# Substitutions in a minibinder against a Chromohalobacter DUF1654 protein

The target is a DUF1654 domain-containing protein from Chromohalobacter.

Target sequence: MARKRTSSPTPPSSYELLGQRVQRMVASANARKQRQIELIPQPDDSAEDWERLADEFATLDGVEVTRTGESYLVSWNPAEVGE

Starting binder: MSEEELERELAEFLRLLRRRLGLPAKIIALWMVMHMRRYGDRDAIEMIRAGKRIVAEIIAAAEEDESESELFERFYRRLQRLYREFLARARARQ

Predicted starting complex, target first:
């Protein structure tokens, strides 16, 4: 039986789901006084979304993004000059 | 024209966050803004301005001995609510 698709809320995009997961990881790491997180791409994640998100984070002064095999290590250190 | 305004507003917001709330606040805010930007620069600009007001309120109410982490937690809670409200309104216009 076919499903109806009238007036339903738009489902979250893959980019939105990825970003929400990353937000939670950053906030949790900060609460634990950690200065880094390891972001592990999941099978359903878009490779393009990951590259875009990593590029965006790399623009922030004080934030380092390192690709390590199949994951991204995002670290934030206090030695920032400028923005 | 709106892109230049967005870039200026975002730079000011991120600088304020870094100074008062730390790098985790910048990371989270950048992602939320870039996601809102997919719905239009105007929506992103409005969310940024509201976020700046949230920071101003938190700093004005902050106790002298509150840590950056404590201020971040209050900011994060309020910013999440703000982001969800803006996202819901932007989607209603889609």
């Amino acid at each position: 039986m076919a499903r109806k698709r009238t007036s339903s809320p738009t489902p979250p995009s893959s980019y939105e789901l990825l970003g929400q997961r990353v937000q939670r990881m950053v906030a949790s790491a900060n609460a634990r006084k950690q200065r880094q997180i390891e972001l592990i791409p999941q099978p359903d994640d878009s490779a393009e979304d990951w590259e875009r998100l990593a590029d965006e984070f790399a623009t922030l002064d004080g934030v380092e993004v390192t690709r390590t095999g199949e994951s991204y290590l995002v670290s934030w250190n206090p030695a920032e000059v400028g923005e | 024209m709106s892109e230049e305004e967005l870039e200026r507003e975002l730079a000011e917001f991120l600088r304020l966050l870094r100074r008062r709330l730390g790098l985790p606040a910048k990371i989270i805010a950048l992602w939320m803004v870039m996601h809102m930007r997919r719905y239009g620069d105007r929506d992103a600009i409005e969310m940024i301005r509201a976020g700046k007001r949230i920071v101003a309120e938190i700093i004005a109410a902050a106790e002298e001995d509150e840590s950056e982490s404590e201020l971040f937690e209050r900011f994060y809670r309020r910013l999440q609510r703000l982001y969800r409200e803006f996202l819901a309104r932007a989607r209603a216009r889609q």

None of these binders has been made or assayed, so every structure and binding effect is a prediction.

## 1. Leu23 and Tyr83

With asparagine in place of binder Leu23 and glutamate in place of Tyr83, predicted affinity falls sharply. Leu23 in helix 2 rests against target Gly62 and Trp76, while Tyr83 in helix 4 only grazes the target. The mutant cannot be placed reliably. Lost hydrophobic contact may be responsible, but the two substitutions cannot be separated.

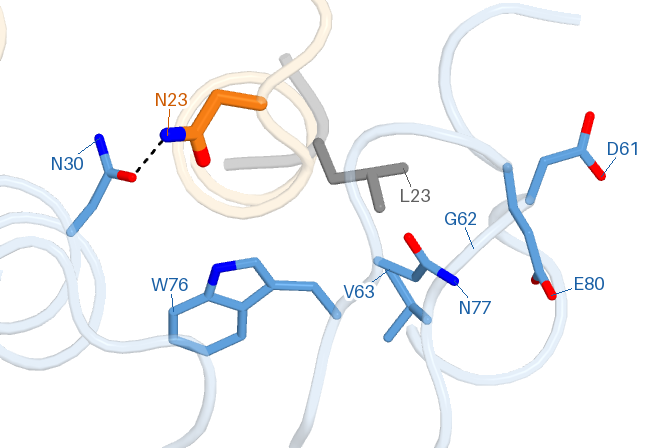
Asparagine in place of Leu23 near target Gly62 and Trp76, with the old side chain gray, the new one orange and target residues blue. Dashes in these pictures mark polar contacts in a single prediction; the description keeps to bonds found in a majority of the models.

## 2. Pro24

Serine in place of binder Pro24 is expected to give a weaker binder. The proline in helix 2 lies against target Asn30 and Trp76, and the mutant's placement is uncertain. Serine probably lacks the ring's rigidity and nonpolar surface.

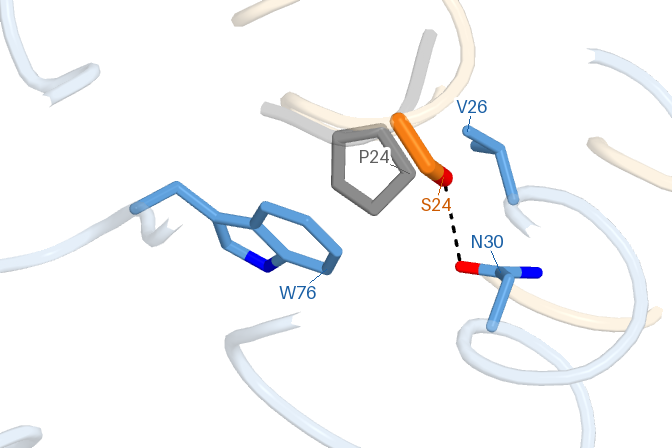
Serine in place of Pro24, with target Val26, Asn30 and Trp76.

## 3. Met32

Computed binding goes down with tryptophan in place of binder Met32. The methionine in helix 2 touches target Gln23, and no dependable complex emerges without it here. A bulky indole may fit poorly beside that glutamine.

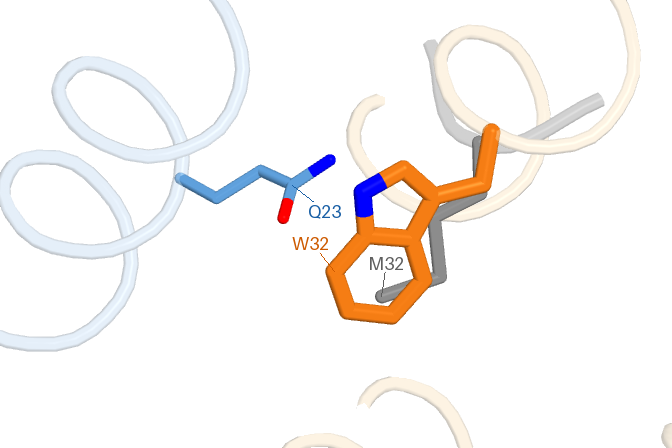
Tryptophan in place of Met32, with target Gln23.

## 4. Met34 and Arg38

A mutant with arginine in place of binder Met34 and leucine in place of Arg38, both in helix 2, comes out level in the prediction. Arg34 keeps methionine's contact with target Glu56. Leu38 removes a positive charge near target Arg52 but only brushes Tyr15, which Arg38 lay against, and binder Leu30 loses target Glu56. Gains and losses may cancel, and neither substitution is kept.

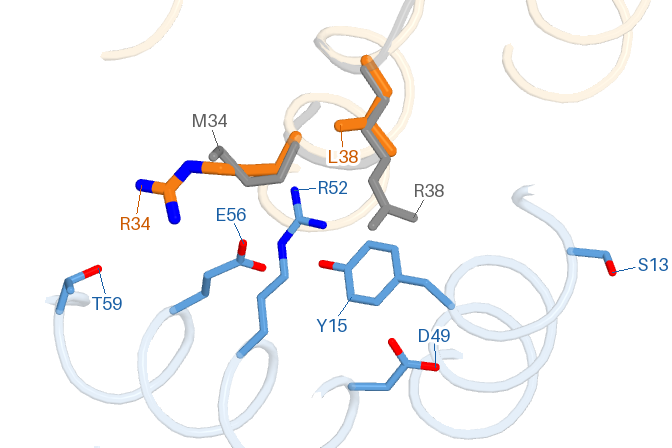
Arginine in place of Met34 and leucine in place of Arg38, with target Tyr15, Arg52 and Glu56.

## 5. Ile27

Alanine in place of binder Ile27 makes predicted affinity fall steeply. From helix 2, the isoleucine meets a hydrophobic patch of target Phe57, Val63 and Trp76. The mutant has no trustworthy bound position, plausibly because a methyl group leaves the patch unfilled.

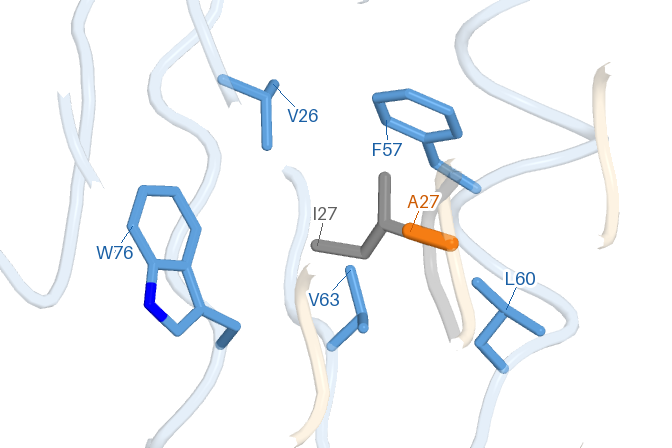
Alanine in place of Ile27, with target Phe57, Val63 and Trp76.

## 6. Ile27

With phenylalanine in place of binder Ile27, the mutant is expected to be a much weaker binder. Its placement is again unreliable. Since both smaller and larger nonpolar residues fare badly, the patch seems to select for size and shape.

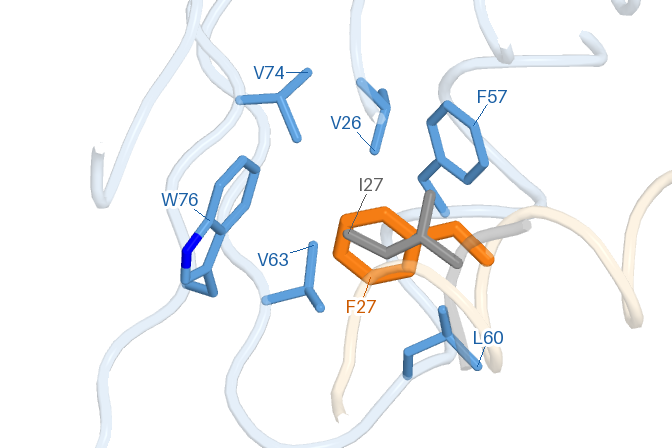
Phenylalanine in place of Ile27, with target Phe57, Val63 and Trp76.

## 7. Glu73 and Tyr76

Alanine in place of binder Glu73, with arginine in place of Tyr76, comes out behind in the prediction. In helix 4, Glu73 hardly reaches target Ala31, while Tyr76 covers Ala27. The mutant's binding mode is unresolved. Arginine may suit that nonpolar spot poorly, though either substitution could be responsible.

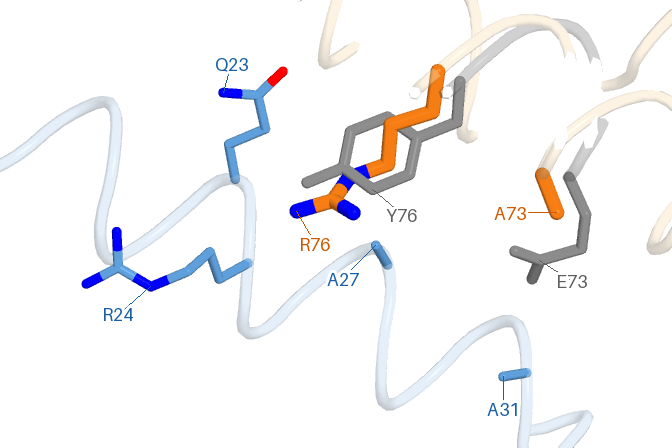
Alanine in place of Glu73 and arginine in place of Tyr76, with target Ala27 and Ala31.

## 8. Arg15 and Ile28

Computed binding holds steady with glutamate in place of binder Arg15 and valine in place of Ile28. Position 15 in helix 1 has no lasting target contact either way. Val28 in helix 2 preserves the contacts with target Gln23 and Val26, suggesting that a shorter nonpolar branch suffices. The starting binder remains the best design so far.

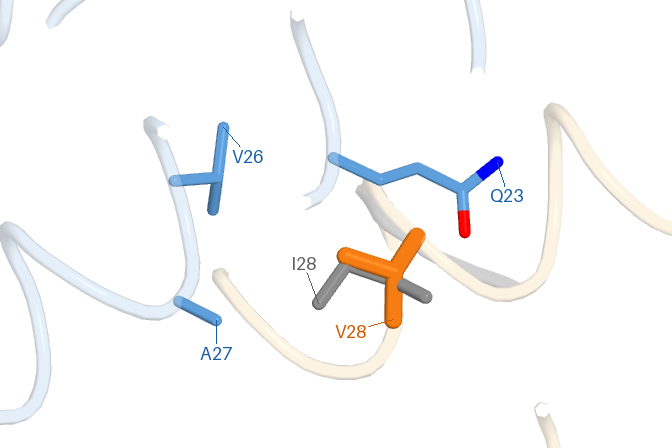
Valine in place of Ile28, with target Gln23, Val26 and Ala27.

## 9. Leu23

Predicted affinity rises with proline in place of binder Leu23. Proline gives up target Gly62 but stays against Trp76. Meanwhile binder Leu14 reaches target Leu60, and binder Lys26 hydrogen-bonds to the backbone of target Asp61. The rigid ring may help seat helix 2. This mutant becomes the best design so far.

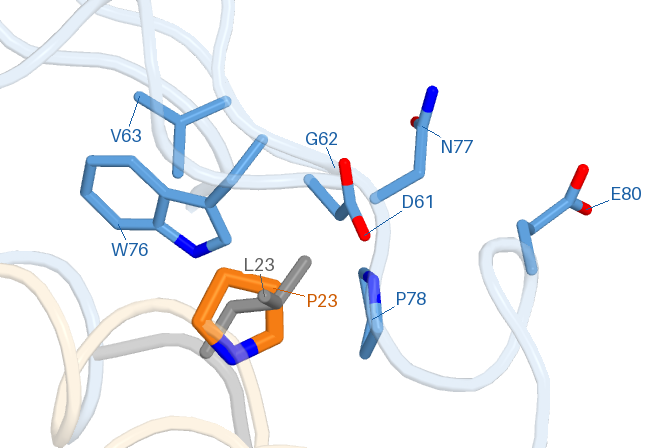
Proline in place of Leu23, with target Asp61, Gly62 and Trp76.

## 10. Phe72

Tyrosine in place of binder Phe72 sends computed binding down. The phenylalanine in helix 4 touches target Ala27 and Asn30, but tyrosine keeps only Asn30. Binder Tyr76 also leaves target Ala27, gaining a hydrogen bond to Gln23. The added hydroxyl may shift both rings off the alanine.

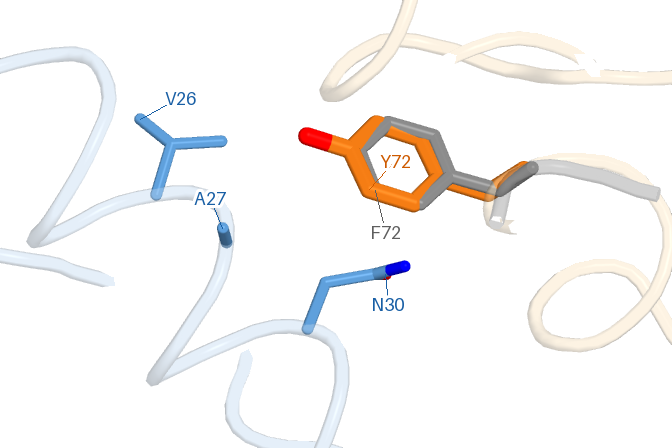
Tyrosine in place of Phe72, with target Val26, Ala27 and Asn30.

## 11. Ile27 and Gln80

Valine in place of binder Ile27, with glutamate in place of Gln80, leaves predicted affinity about unchanged. Val27 loses target Trp76, keeps Phe57 and Val63, and adds Val26 and Leu60, so a compact branched residue apparently fits. In helix 4, Glu80 stays at the fringe, as glutamine did. Binder Trp31 gains a hydrogen bond to target Tyr15, while binder Arg38 loses a salt bridge to target Asp49. Neither substitution is kept.

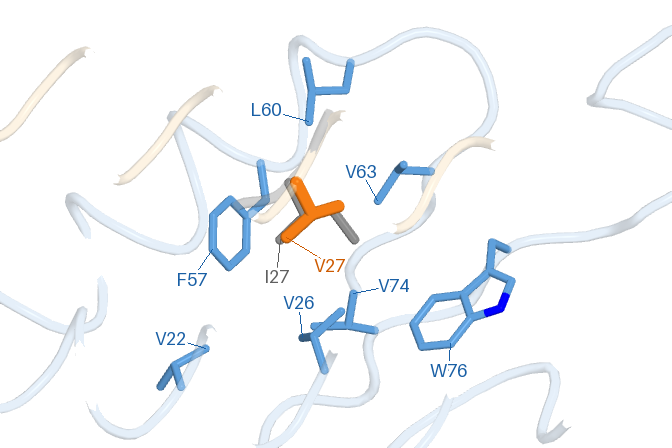
Valine in place of Ile27, with target Val26, Phe57, Leu60, Val63 and Trp76.

## 12. Met34 and Phe72

A weaker binder is expected with valine in place of both binder Met34 and Phe72. Val34 keeps target Glu56 but loses Leu53, and Val72 keeps Asn30 but loses Ala27. Binder His35 and Arg38 also part from target Tyr15. Despite some new contacts elsewhere, the shorter side chains probably cover too little, with neither singled out.

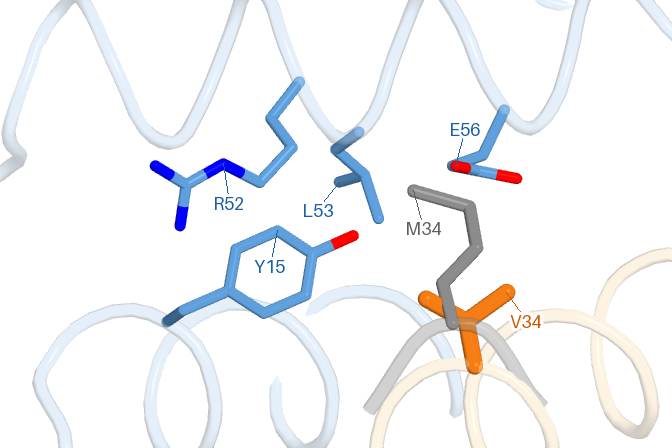
Valine in place of Met34, with target Tyr15, Leu53 and Glu56.

## 13. Leu87

Phenylalanine in place of binder Leu87, in helix 4, comes out behind in the prediction. Both side chains only skim target Glu16, so the contacts do not explain the drop.

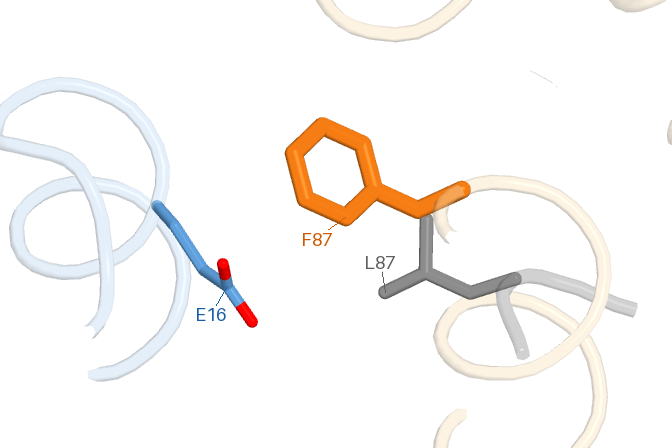
Phenylalanine in place of Leu87, with target Glu16.

## 14. Met32

With aspartate in place of binder Met32, computed binding goes up sharply. Methionine now scarcely meets target Gln23, whereas aspartate hydrogen-bonds to it, and the backbone of binder Ile28 does too. Some contacts are lost, including a salt bridge from binder Arg18 to target Asp61. A short hydrogen-bond acceptor seems to suit the glutamine's amide better than methionine or tryptophan. Asp32 joins Pro23 in the best design so far.

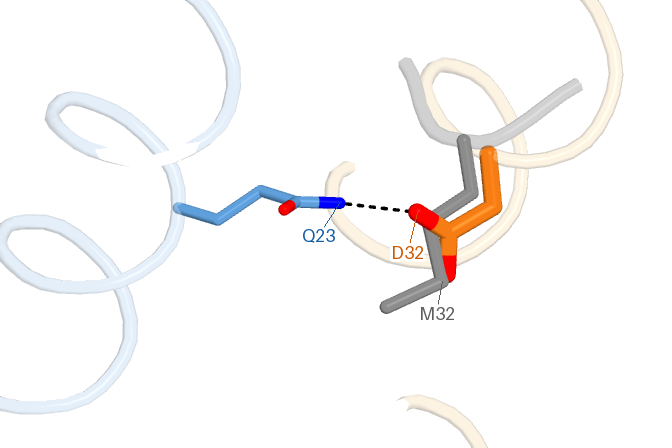
Aspartate in place of Met32, with target Gln23.

## 15. Met34 and Arg38

Arginine in place of binder Met34, with aspartate in place of Arg38, is expected to make a stronger binder. Arg34 still lies against target Glu56 and adds a backbone hydrogen bond with Arg52. Asp38 turns a like-charge encounter with target Arg52 into a salt bridge. Arg34 with Leu38 brought no predicted gain, which points toward the aspartate, though that was on an earlier design. Both substitutions are carried forward.

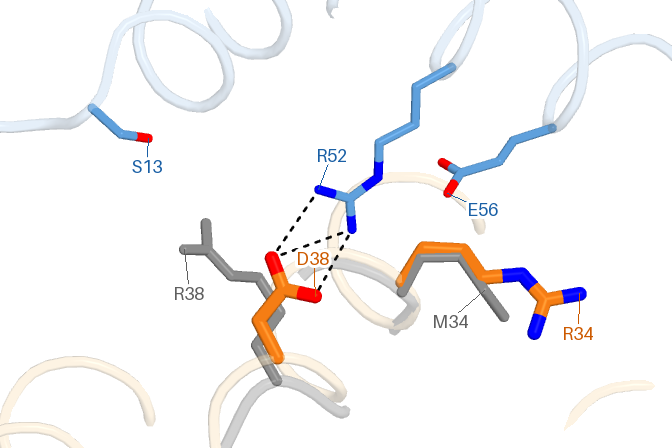
Arginine in place of Met34 and aspartate in place of Arg38, with target Arg52 and Glu56.

## 16. Ile28

Predicted affinity falls heavily with threonine in place of binder Ile28. Threonine still touches target Gln23, but the hydrogen bonds to that glutamine from this position's backbone and from binder Gln80 disappear. Similarly sized valine was tolerated earlier, so polarity is the likelier problem.

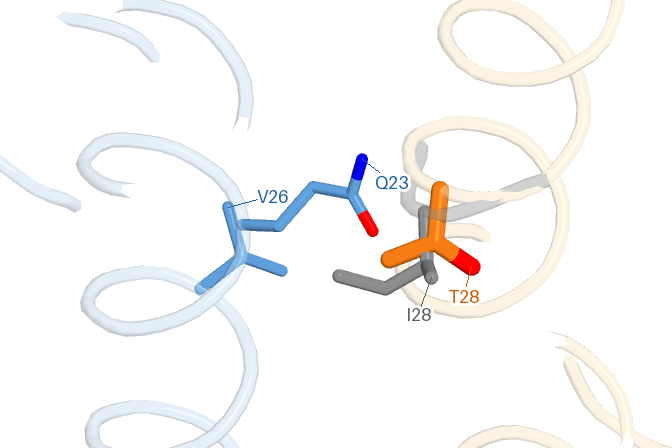
Threonine in place of Ile28, with target Gln23 and Val26.

## 17. Trp31

Glutamine in place of binder Trp31 comes out far behind in the prediction. From helix 2, the tryptophan hydrogen-bonds to target Tyr15 and spans Tyr15, Glu16, Gly19, Gln20, Gln23 and Phe57. Glutamine retains only Gly19, Gln23 and Phe57, and presumably cannot replace the broad indole surface.

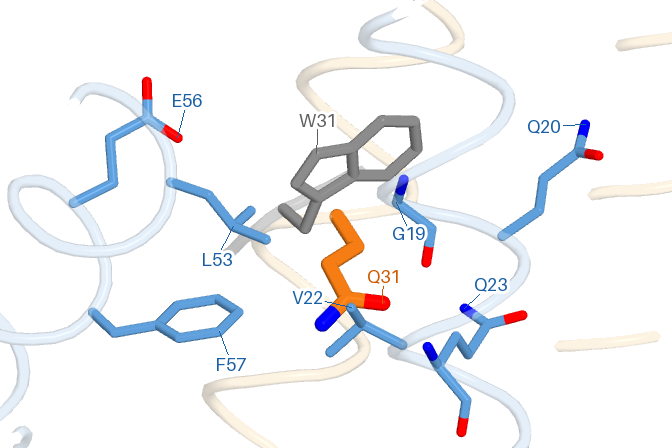
Glutamine in place of Trp31, with target Gly19, Gln20, Gln23 and Phe57.

## 18. Lys26

Computed binding goes down steeply with tyrosine in place of binder Lys26, in helix 2. Tyrosine keeps the contact with target Leu60 and the hydrogen bond to the Asp61 backbone, and adds Val63. These contacts do not account for the loss, though removing a positive charge near Asp61 might contribute.

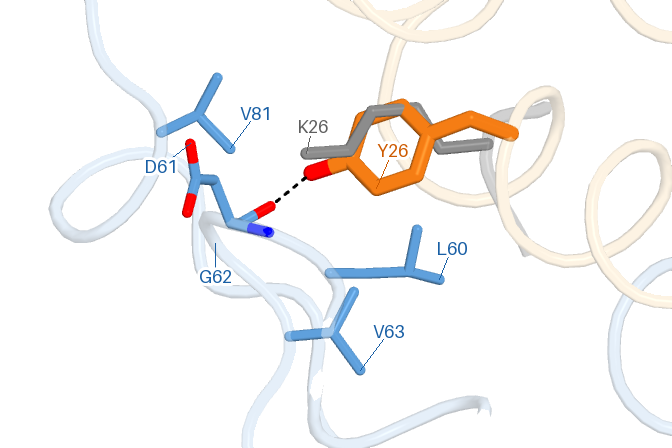
Tyrosine in place of Lys26, with target Leu60, Asp61 and Val63.

## The final design and what the target favors

The best design overall is mutant 15, carrying Pro23, Asp32, Arg34 and Asp38. It is expected to be a much stronger binder than the start, and its interface is modelled with confidence.

Final binder: MSEEELERELAEFLRLLRRRLGPPAKIIALWDVRHMRDYGDRDAIEMIRAGKRIVAEIIAAAEEDESESELFERFYRRLQRLYREFLARARARQ

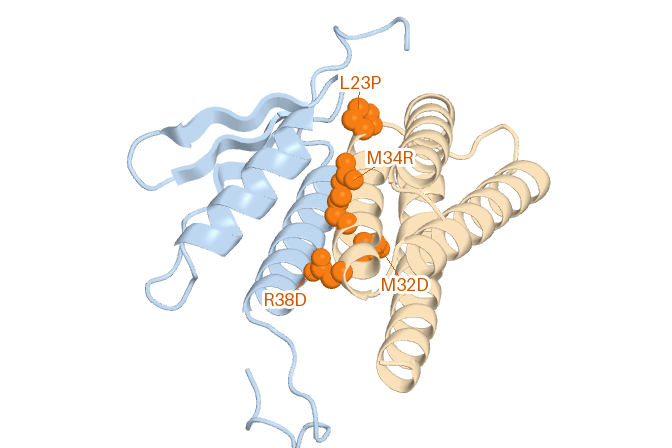
The final complex, with the target pale blue, the binder pale orange and side chains that differ from the start as orange spheres.

The predictions favor an interface carried by binder helix 2. Its nonpolar core has prolines at 23 and 24 against target Trp76, a medium branched residue at 27 against target Phe57, Leu60 and Val63, and a nonpolar branch at 28. Tryptophan at 31 covers the surface around target Tyr15 and Gly19. From helix 4, binder Phe72 and Tyr76 cover target Ala27.

Around that core, the predictions favor matched polar partners: lysine at binder position 26 by target Asp61, aspartate at 32 for target Gln23, and arginine at 34 together with aspartate at 38 by target Glu56 and Arg52. They disfavor very small or aromatic residues at 27, polar replacements at 24, 28 and 31, and larger rings at 26, 32, 72 and 87.